Student: The target is the chemotaxis phosphatase CheX from Marinitoga: MERKKIIIGIKKSETVLRNLTGMDIIMEFDKLLISKLNNIINNKSYTLYQTAISKEKKWDFYFTMLSDEFLKFLALVEHYSQIDTIEAEDVLDSFLEIGNIICGNVISVLTSGHNEVKFAIPILLKSSEIKSLTVNAIKIKFEVKETDITGYLLFAFNEGDRNVY

The starting design is a 65-residue minibinder: MELTEKQVEELVRQFAQAMEYGINEEGKTPKQVKINILIAYMDEFGPDSFEVFQLIKKKYEEAQQ

Co-folded model of the target and the binder:
């Protein structure tokens, strides 16, 4: 796995999120590696799945929010939206947007910004779809400077050759 | 996740009870109560909890019209 390129993609995502939200958000690659995604995520988590394809390659992205992190993501969303009526759906929508930004920046680094890549609409995985996920996950920690808002998400992806026709 | 109509009706009733109790007895906002219900659904329904929550919340809101 190209760890350096993933770290660069995460740092680009930090910049995009700062510009979009006005928050002084920091995103870090946590050194604590988590091996198999399916060993960690069952029961009390949400996993978003997104694919990206080019002519030659396919990428599968997985973004997991554990239930313990839900209130921390709620605090993040409340901080930048300033909307009194934040709903549970808004937390998941914001989590999806963070995932999309990370996907886009990681792909940009992996392809050196030159490949035409199509992204599928992300889906929330069902229980039956999660238990077969053997991809290795890493932590991405987030924090907002000068606040107590902090949390993490689990990120995993696969890169493979695309079957043509 | 497959729920019978009877199970859905019971979940809507429990949702309404939780909303009434949380707001009137605990002084919570509707948002706070709904978030607590979703967290309880995560324990009960796991990864399928959001789909169940959306269904039950929609039916609860329709019944409040």
């Amino acid at each position: 796995m190209e760890r350096k390129k993933i770290i660069i993609g995460i740092k680009k995502s930090e910049t995009v999120l700062r510009n979009l939200t006005g928050m002084d958000i920091i995103m870090e690659f946590d050194k604590l590696l988590i091996s198999k995604l399916n060993n960690i995520i069952n029961n009390k988590s949400y996993t978003l799945y997104q694919t990206a394809i080019s002519k030659e390659k396919k990428w599968d992205f997985y973004f997991t929010m554990l239930s313990d992190e839900f209130l921390k993501f709620l605090a993040l969303v409340e901080h930048y939206s300033q909307i009194d009526t934040i709903e549970a759906e808004d937390v998941l929508d914001s989590f999806l947007e963070i995932g999309n930004i990370i996907c886009g920046n990681v792909i940009s680094v992996l392809t050196s910004g030159h490949n035409e890549v199509k992204f599928a609409i992300p889906i929330l995985l069902k229980s039956s779809e999660i238990k077969s996920l053997t991809v290795n996950a890493i932590k991405i920690k987030f924090e907002v400077k000068e606040t107590d808002i902090t949390g993490y998400l689990l990120f995993a992806f696969n890169e493979g050759d695309r079957n043509v026709y | 996740m497959e729920l019978t109509e009877k199970q859905v009706e019971e979940l809507v009733r429990q949702f309404a009870q939780a909303m009434e109790y949380g707001i009137n007895e605990e002084g919570k906002t509707p948002k706070q109560v709904k978030i607590n219900i979703l967290i309880a659904y995560m324990d009960e329904f796991g990864p399928d909890s959001f789909e169940v929550f959306q269904l039950i919340k929609k039916k609860y809101e329709e019944a409040q019209q």

How does it sit on the target?

Tutor: Every structure and binding effect here is a computed prediction, plausible but unmeasured. On the binder's second helix, Ile35, Leu38 and Ile39 meet target Leu74, Phe70 and Leu71. Binder Pro47, in the following loop, lies against target Ser127 and Ile130. On its third helix, Phe50 rests among target Tyr46, Glu89, Leu92 and Leu124.

Student: The first variant of the binder combines Asn24→Lys and Ile35→Phe. Asn24 has no steady partner, while Ile35 touches target Leu74. What happens?

Tutor: Predicted binding is essentially unchanged, so the starting design remains the incumbent. Lys24 finds no steady partner either, and Phe35 meets target Ile86 and Val91, perhaps trading one hydrophobic contact for an equivalent.

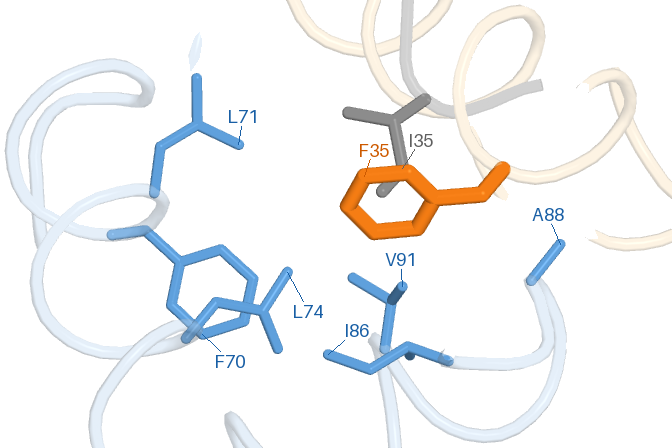
Ile35→Phe, with the old side chain gray, the new one orange, and target residues including Leu74, Ile86 and Val91 blue. Throughout, dashed lines are the polar contacts of just the one model drawn; some don't hold up in repeat predictions, and the text doesn't count them.

Student: What about Ile39→Thr? The isoleucine rests on target Leu71.

Tutor: Predicted affinity decreases, and the variant cannot be placed reliably. A smaller, polar threonine probably covers that leucine less well.

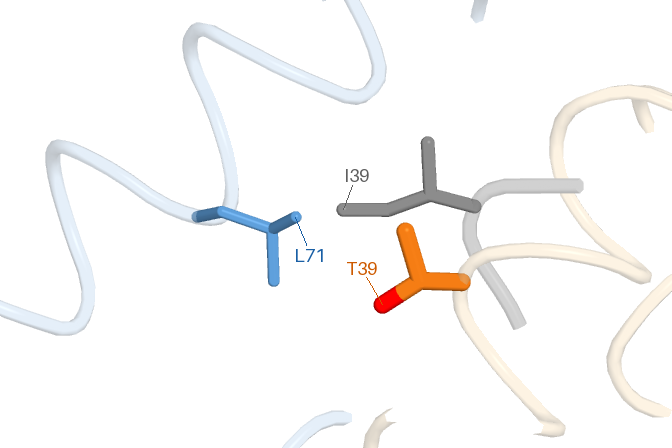
Ile39→Thr beside target Leu71.

Student: And Gln54→Phe, on the third helix, where the glutamine only grazes target Glu89?

Tutor: Predicted binding is improved, and this becomes the incumbent. Phe54 lies against target Glu89 and Leu92, so the ring plausibly extends the nonpolar surface around binder Phe50. The backbone of binder Gly46 also gains a hydrogen bond to target Tyr46.

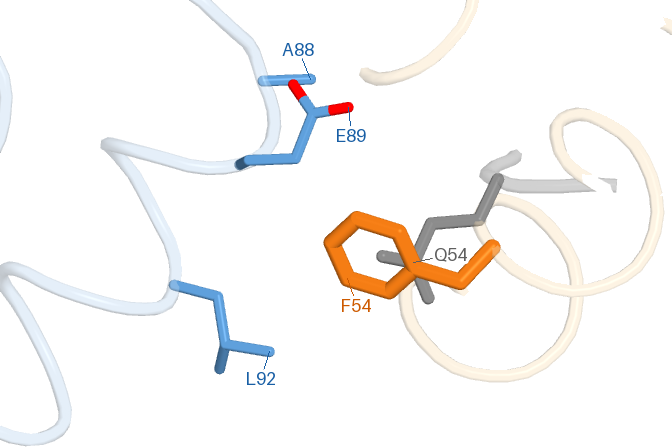
Gln54→Phe with target Ala88, Glu89 and Leu92.

Student: Next come Ile35→Ala and Ser49→Ala. Ile35 now touches target Ala88, and Ser49 hydrogen-bonds to target Tyr46.

Tutor: The pair is computed to be strongly unfavorable, with no dependable binding arrangement. Alanine removes both hydrophobic bulk and a hydroxyl group, and either loss could be responsible.

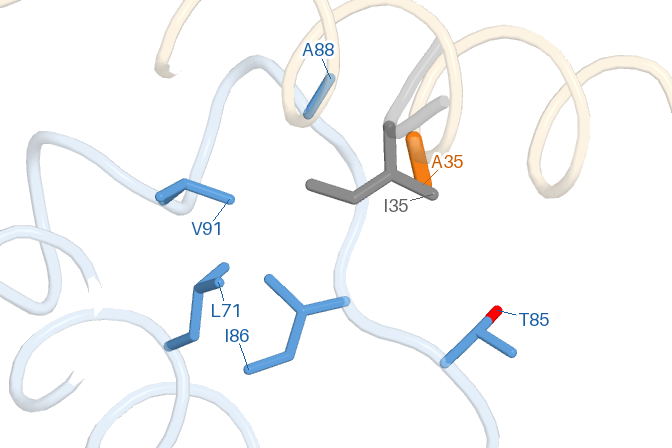
Ile35→Ala near target Leu71, Ile86, Ala88 and Val91.

Student: How do Asp43→Phe and Pro47→Glu fare? Asp43 forms a salt bridge with target Lys44, and Pro47 contacts target Ser127 and Ile130.

Tutor: They are inferior by the score. Phe43 reaches target Leu71, and Glu47 hydrogen-bonds to target Asn43 and Ser127. However, the salt bridge disappears, and binder Asp48 loses its own hydrogen bonds to that serine. The new contacts may not repay those losses.

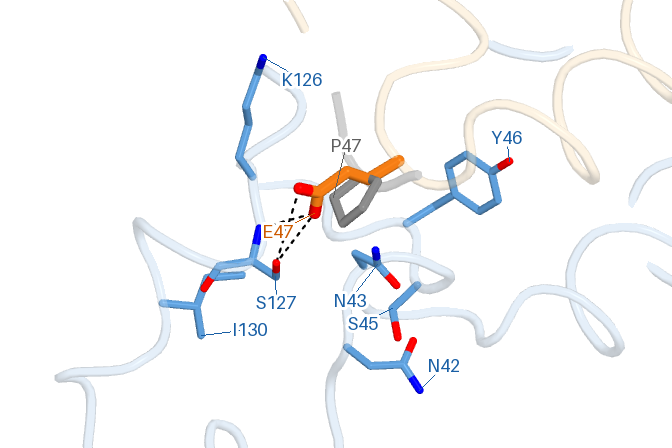
Pro47→Glu among target Asn43, Lys126, Ser127 and Ile130.

Student: Take Gly46→Ile with Phe54→Arg. The loop glycine bonds through its backbone to target Tyr46, and Phe54 covers target Glu89 and Leu92.

Tutor: Predicted binding is greatly reduced, and the binder's position becomes uncertain. A branched residue may strain the loop, or arginine may be a poor replacement for the ring against leucine. This variant cannot separate the two.

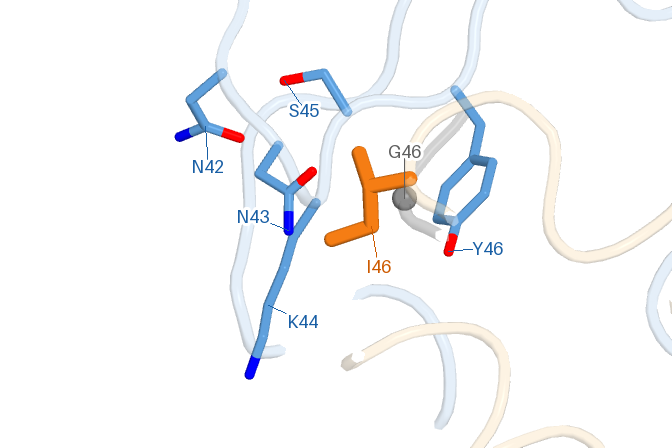
Gly46→Ile, laid onto the earlier design's pose, near target Asn43, Lys44 and Tyr46.

Student: What does Pro47→Tyr do alone, at the contact with target Ser127 and Ile130?

Tutor: It is predicted to destabilize the complex severely, leaving no trustworthy pose. Proline's compact, rigid ring may hold the loop in a shape that fits here, which would also agree with the Glu47 variant.

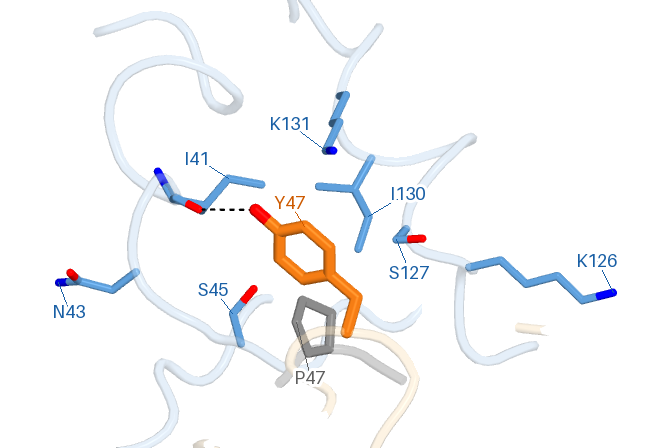
Pro47→Tyr with target Asn43, Ser127 and Ile130.

Student: And Phe50→Trp? In the incumbent, Phe50 sits among target Tyr46, Val91, Leu92 and Leu124.

Tutor: Predicted affinity decreases. Trp50 keeps most of those neighbours but exchanges target Val91 for Phe70 and Ala88, while binder Leu38 leaves that alanine. The larger ring seems to disturb the surrounding fit.

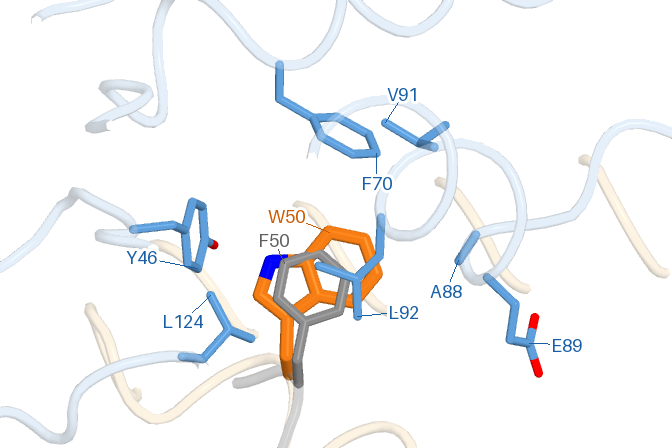
Phe50→Trp amid target Tyr46, Phe70, Ala88, Val91, Leu92 and Leu124.

Student: Now Asn24→Lys comes with Ile35→Met. Asn24 still lacks a steady contact, and Ile35 touches target Ala88.

Tutor: This variant is superior by the score, and both substitutions are carried forward. Met35 lies along target loop residues Ile86 and Glu87, while Lys24 has no regular partner. Flexible methionine may follow that loop well, though neither substitution is tested alone.

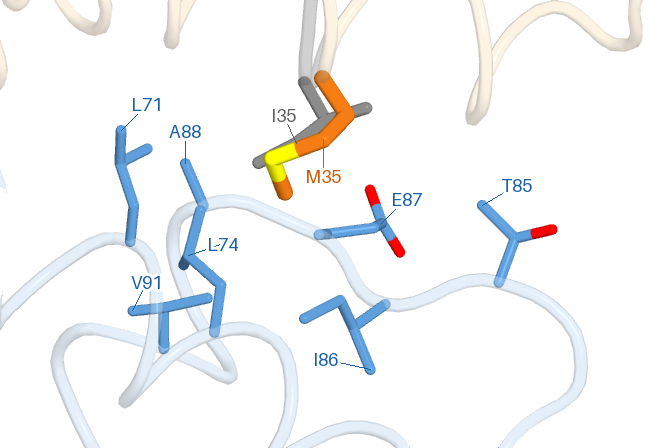
Ile35→Met near target Ile86, Glu87 and Ala88.

Student: What of Lys31→Gly with Asp48→Glu? Lys31 touches target Thr85 and forms a salt bridge with target Glu87, and Asp48 hydrogen-bonds to target Ser127.

Tutor: Predicted binding is sharply reduced. Glu48 retains the hydrogen bonds, but Gly31 only brushes target Ile86. Losing the charge pair and putting glycine in a helix are likely costs, although the longer Glu48 could contribute.

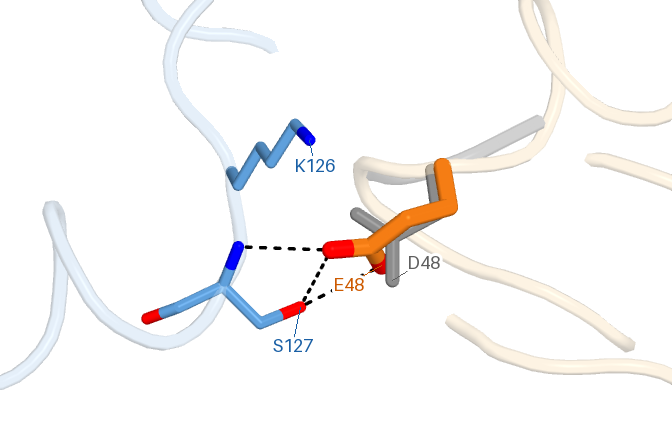
Asp48→Glu beside target Lys126 and Ser127.

Student: How about Leu38→Tyr, where the leucine rests on target Ala88?

Tutor: That is computed to be highly unfavorable, and no reliable placement emerges. The helices probably approach closely at this small alanine, leaving little room for a long ring with a polar tip.

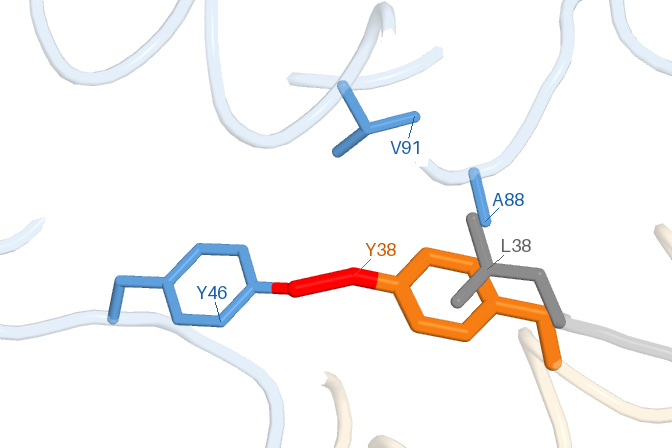
Leu38→Tyr with target Tyr46, Ala88 and Val91.

Student: Phe50→Trp appears again, on the present incumbent. Here Phe50 contacts target Tyr46, Phe70, Ala88, Leu92 and Leu124.

Tutor: Predicted affinity decreases steeply. Of those partners, Trp50 keeps only the leucines. In both backgrounds, the site appears better sized for phenylalanine.

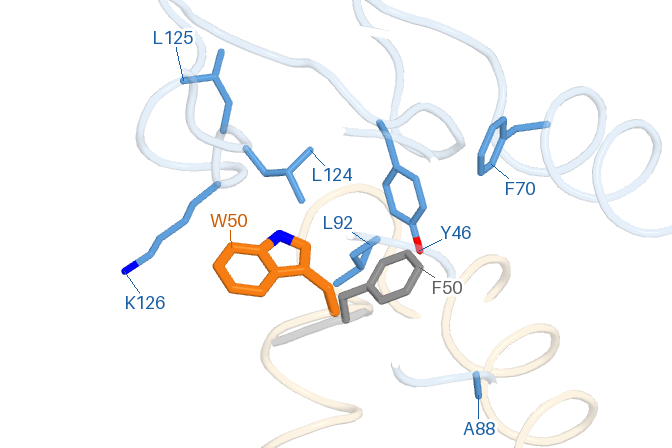
Phe50→Trp among target Tyr46, Phe70, Ala88, Leu92 and Leu124.

Student: Consider Met35→Arg with Pro47→Tyr. Met35 meets target Ile86 and Glu87, and Pro47 meets target Asn43, Ser127 and Ile130.

Tutor: The variant is far inferior by the score, and its pose is unresolved. Tyr47 was already damaging alone, so this says little about arginine at position 35.

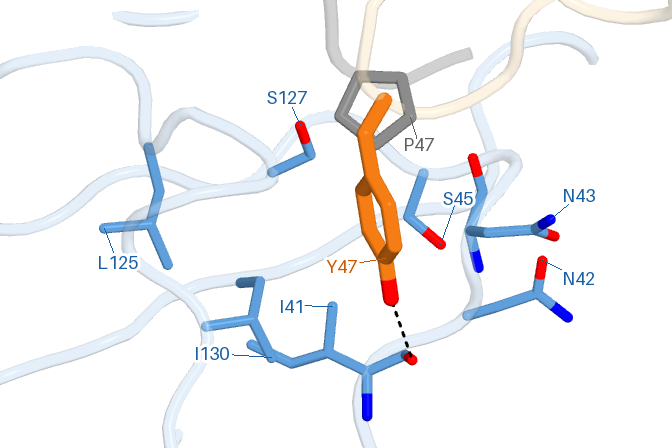
Pro47→Tyr near target Asn43, Leu125, Ser127 and Ile130.

Student: And Gly46→Phe with Glu51→Asp? Gly46 has its backbone bond to target Tyr46, and Glu51 has a salt bridge with target Lys126.

Tutor: Together they are predicted to destabilize the complex greatly. Phe46 leans on target Lys44, Ser45 and Tyr46 without that backbone bond, and the shorter Asp51 scarcely reaches target Lys126. Either lost polar interaction could matter.

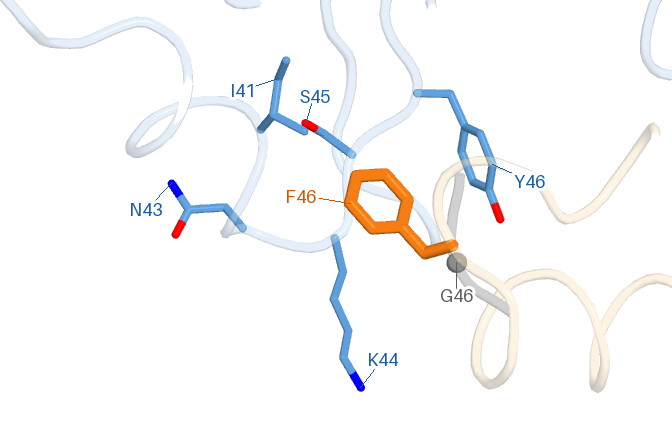
Gly46→Phe alongside target Lys44, Ser45 and Tyr46.

Student: What follows from Ser49→Glu, given the serine's hydrogen bond to target Tyr46?

Tutor: Predicted affinity increases, making this the incumbent. Glu49 keeps a hydrogen bond and also lies against the tyrosine, so its extra length probably adds useful contact. Binder Gln32 and Met35 gain contacts with target Asp84 and Leu71, respectively. Binder Gly46 loses its backbone bond, which suggests that bond is dispensable.

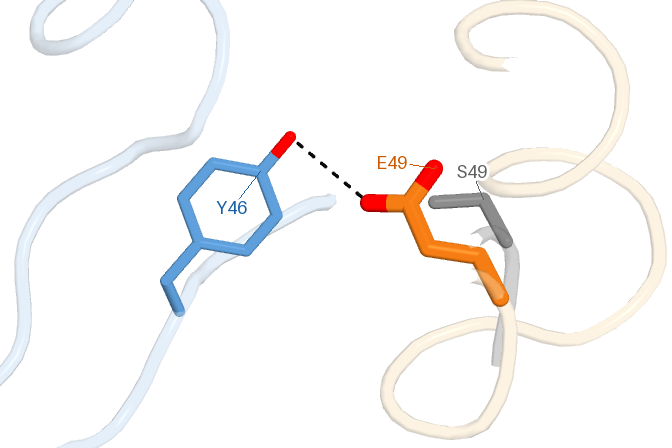
Ser49→Glu beside target Tyr46.

Student: What about Glu51→Asp alone? Glu51 now makes only glancing contact with target Lys126.

Tutor: Predicted binding is greatly reduced, with no credible pose. So faint a contact does not explain it. Aspartate's weaker preference for helices is one possibility.

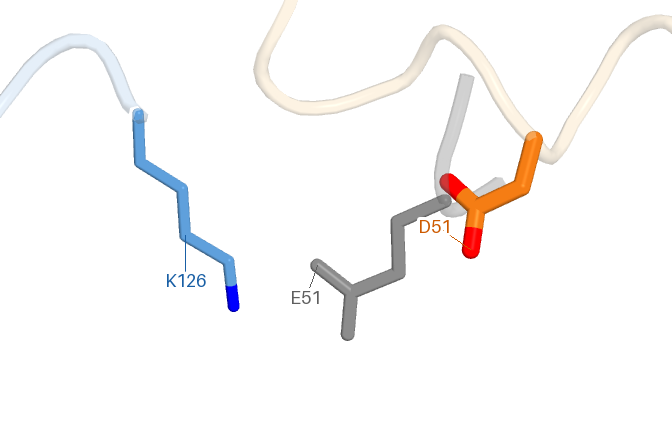
Glu51→Asp near target Lys126.

Student: And Lys57→Asp? The lysine lies against target Glu89 and forms a salt bridge with it.

Tutor: It is computed to be very unfavorable, and the binder cannot be positioned with confidence. Reversing the charge probably turns attraction into repulsion.

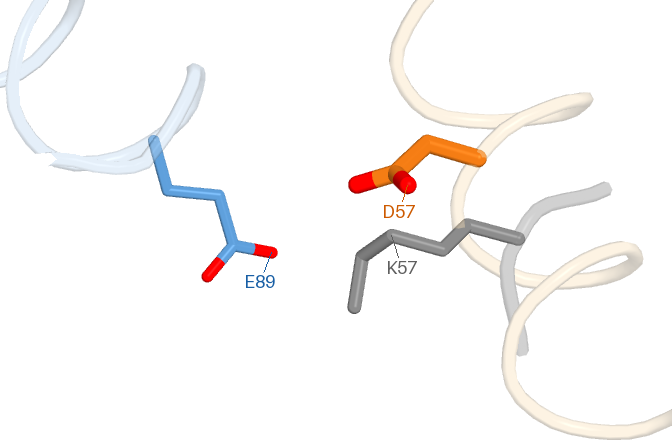
Lys57→Asp with target Glu89.

Student: Which design is best overall?

Tutor: The one carrying Asn24→Lys, Ile35→Met, Ser49→Glu and Gln54→Phe. Its predicted binding is greatly improved over the start, and its interface is modelled with confidence. Its sequence is: MELTEKQVEELVRQFAQAMEYGIKEEGKTPKQVKMNILIAYMDEFGPDEFEVFFLIKKKYEEAQQ

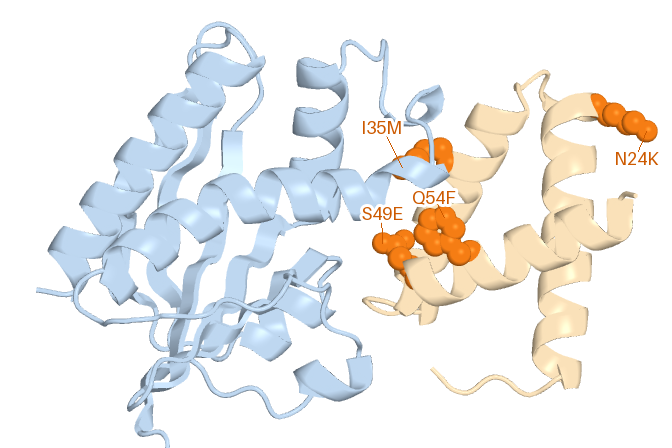
The whole final complex, with the target pale blue, the binder pale orange, and side chains that differ from the start as orange spheres.

Student: So what does this target want from a binder?

Tutor: The predictions favor a hydrophobic centre with carefully sized side chains. Binder Phe50 fits among target Tyr46, Val91, Leu92 and Leu124, while binder Leu38 and Phe53 cover target Ala88. A flexible methionine at binder position 35 reaches target Leu71, Ile83, Ile86 and Val91, and an aromatic ring at position 54 lies against target Glu89.

Around that centre, they favor complementary polar groups. Binder Lys34 and Lys57 pair with target Glu89, and binder Lys31 lies along target residues 85 to 87. Binder Asp43, Asp48 and Glu49 engage target Lys44, Ser127 and Tyr46, respectively. They also favor keeping the binder's Pro47 and probably Gly46, although that glycine is only ever changed alongside another residue.

They disfavor larger rings at binder positions 38, 47 and 50, threonine at 39, and aspartate at 51 or 57. Cutting back the side chains at 31 or 35 also looks risky, though that evidence comes from paired substitutions.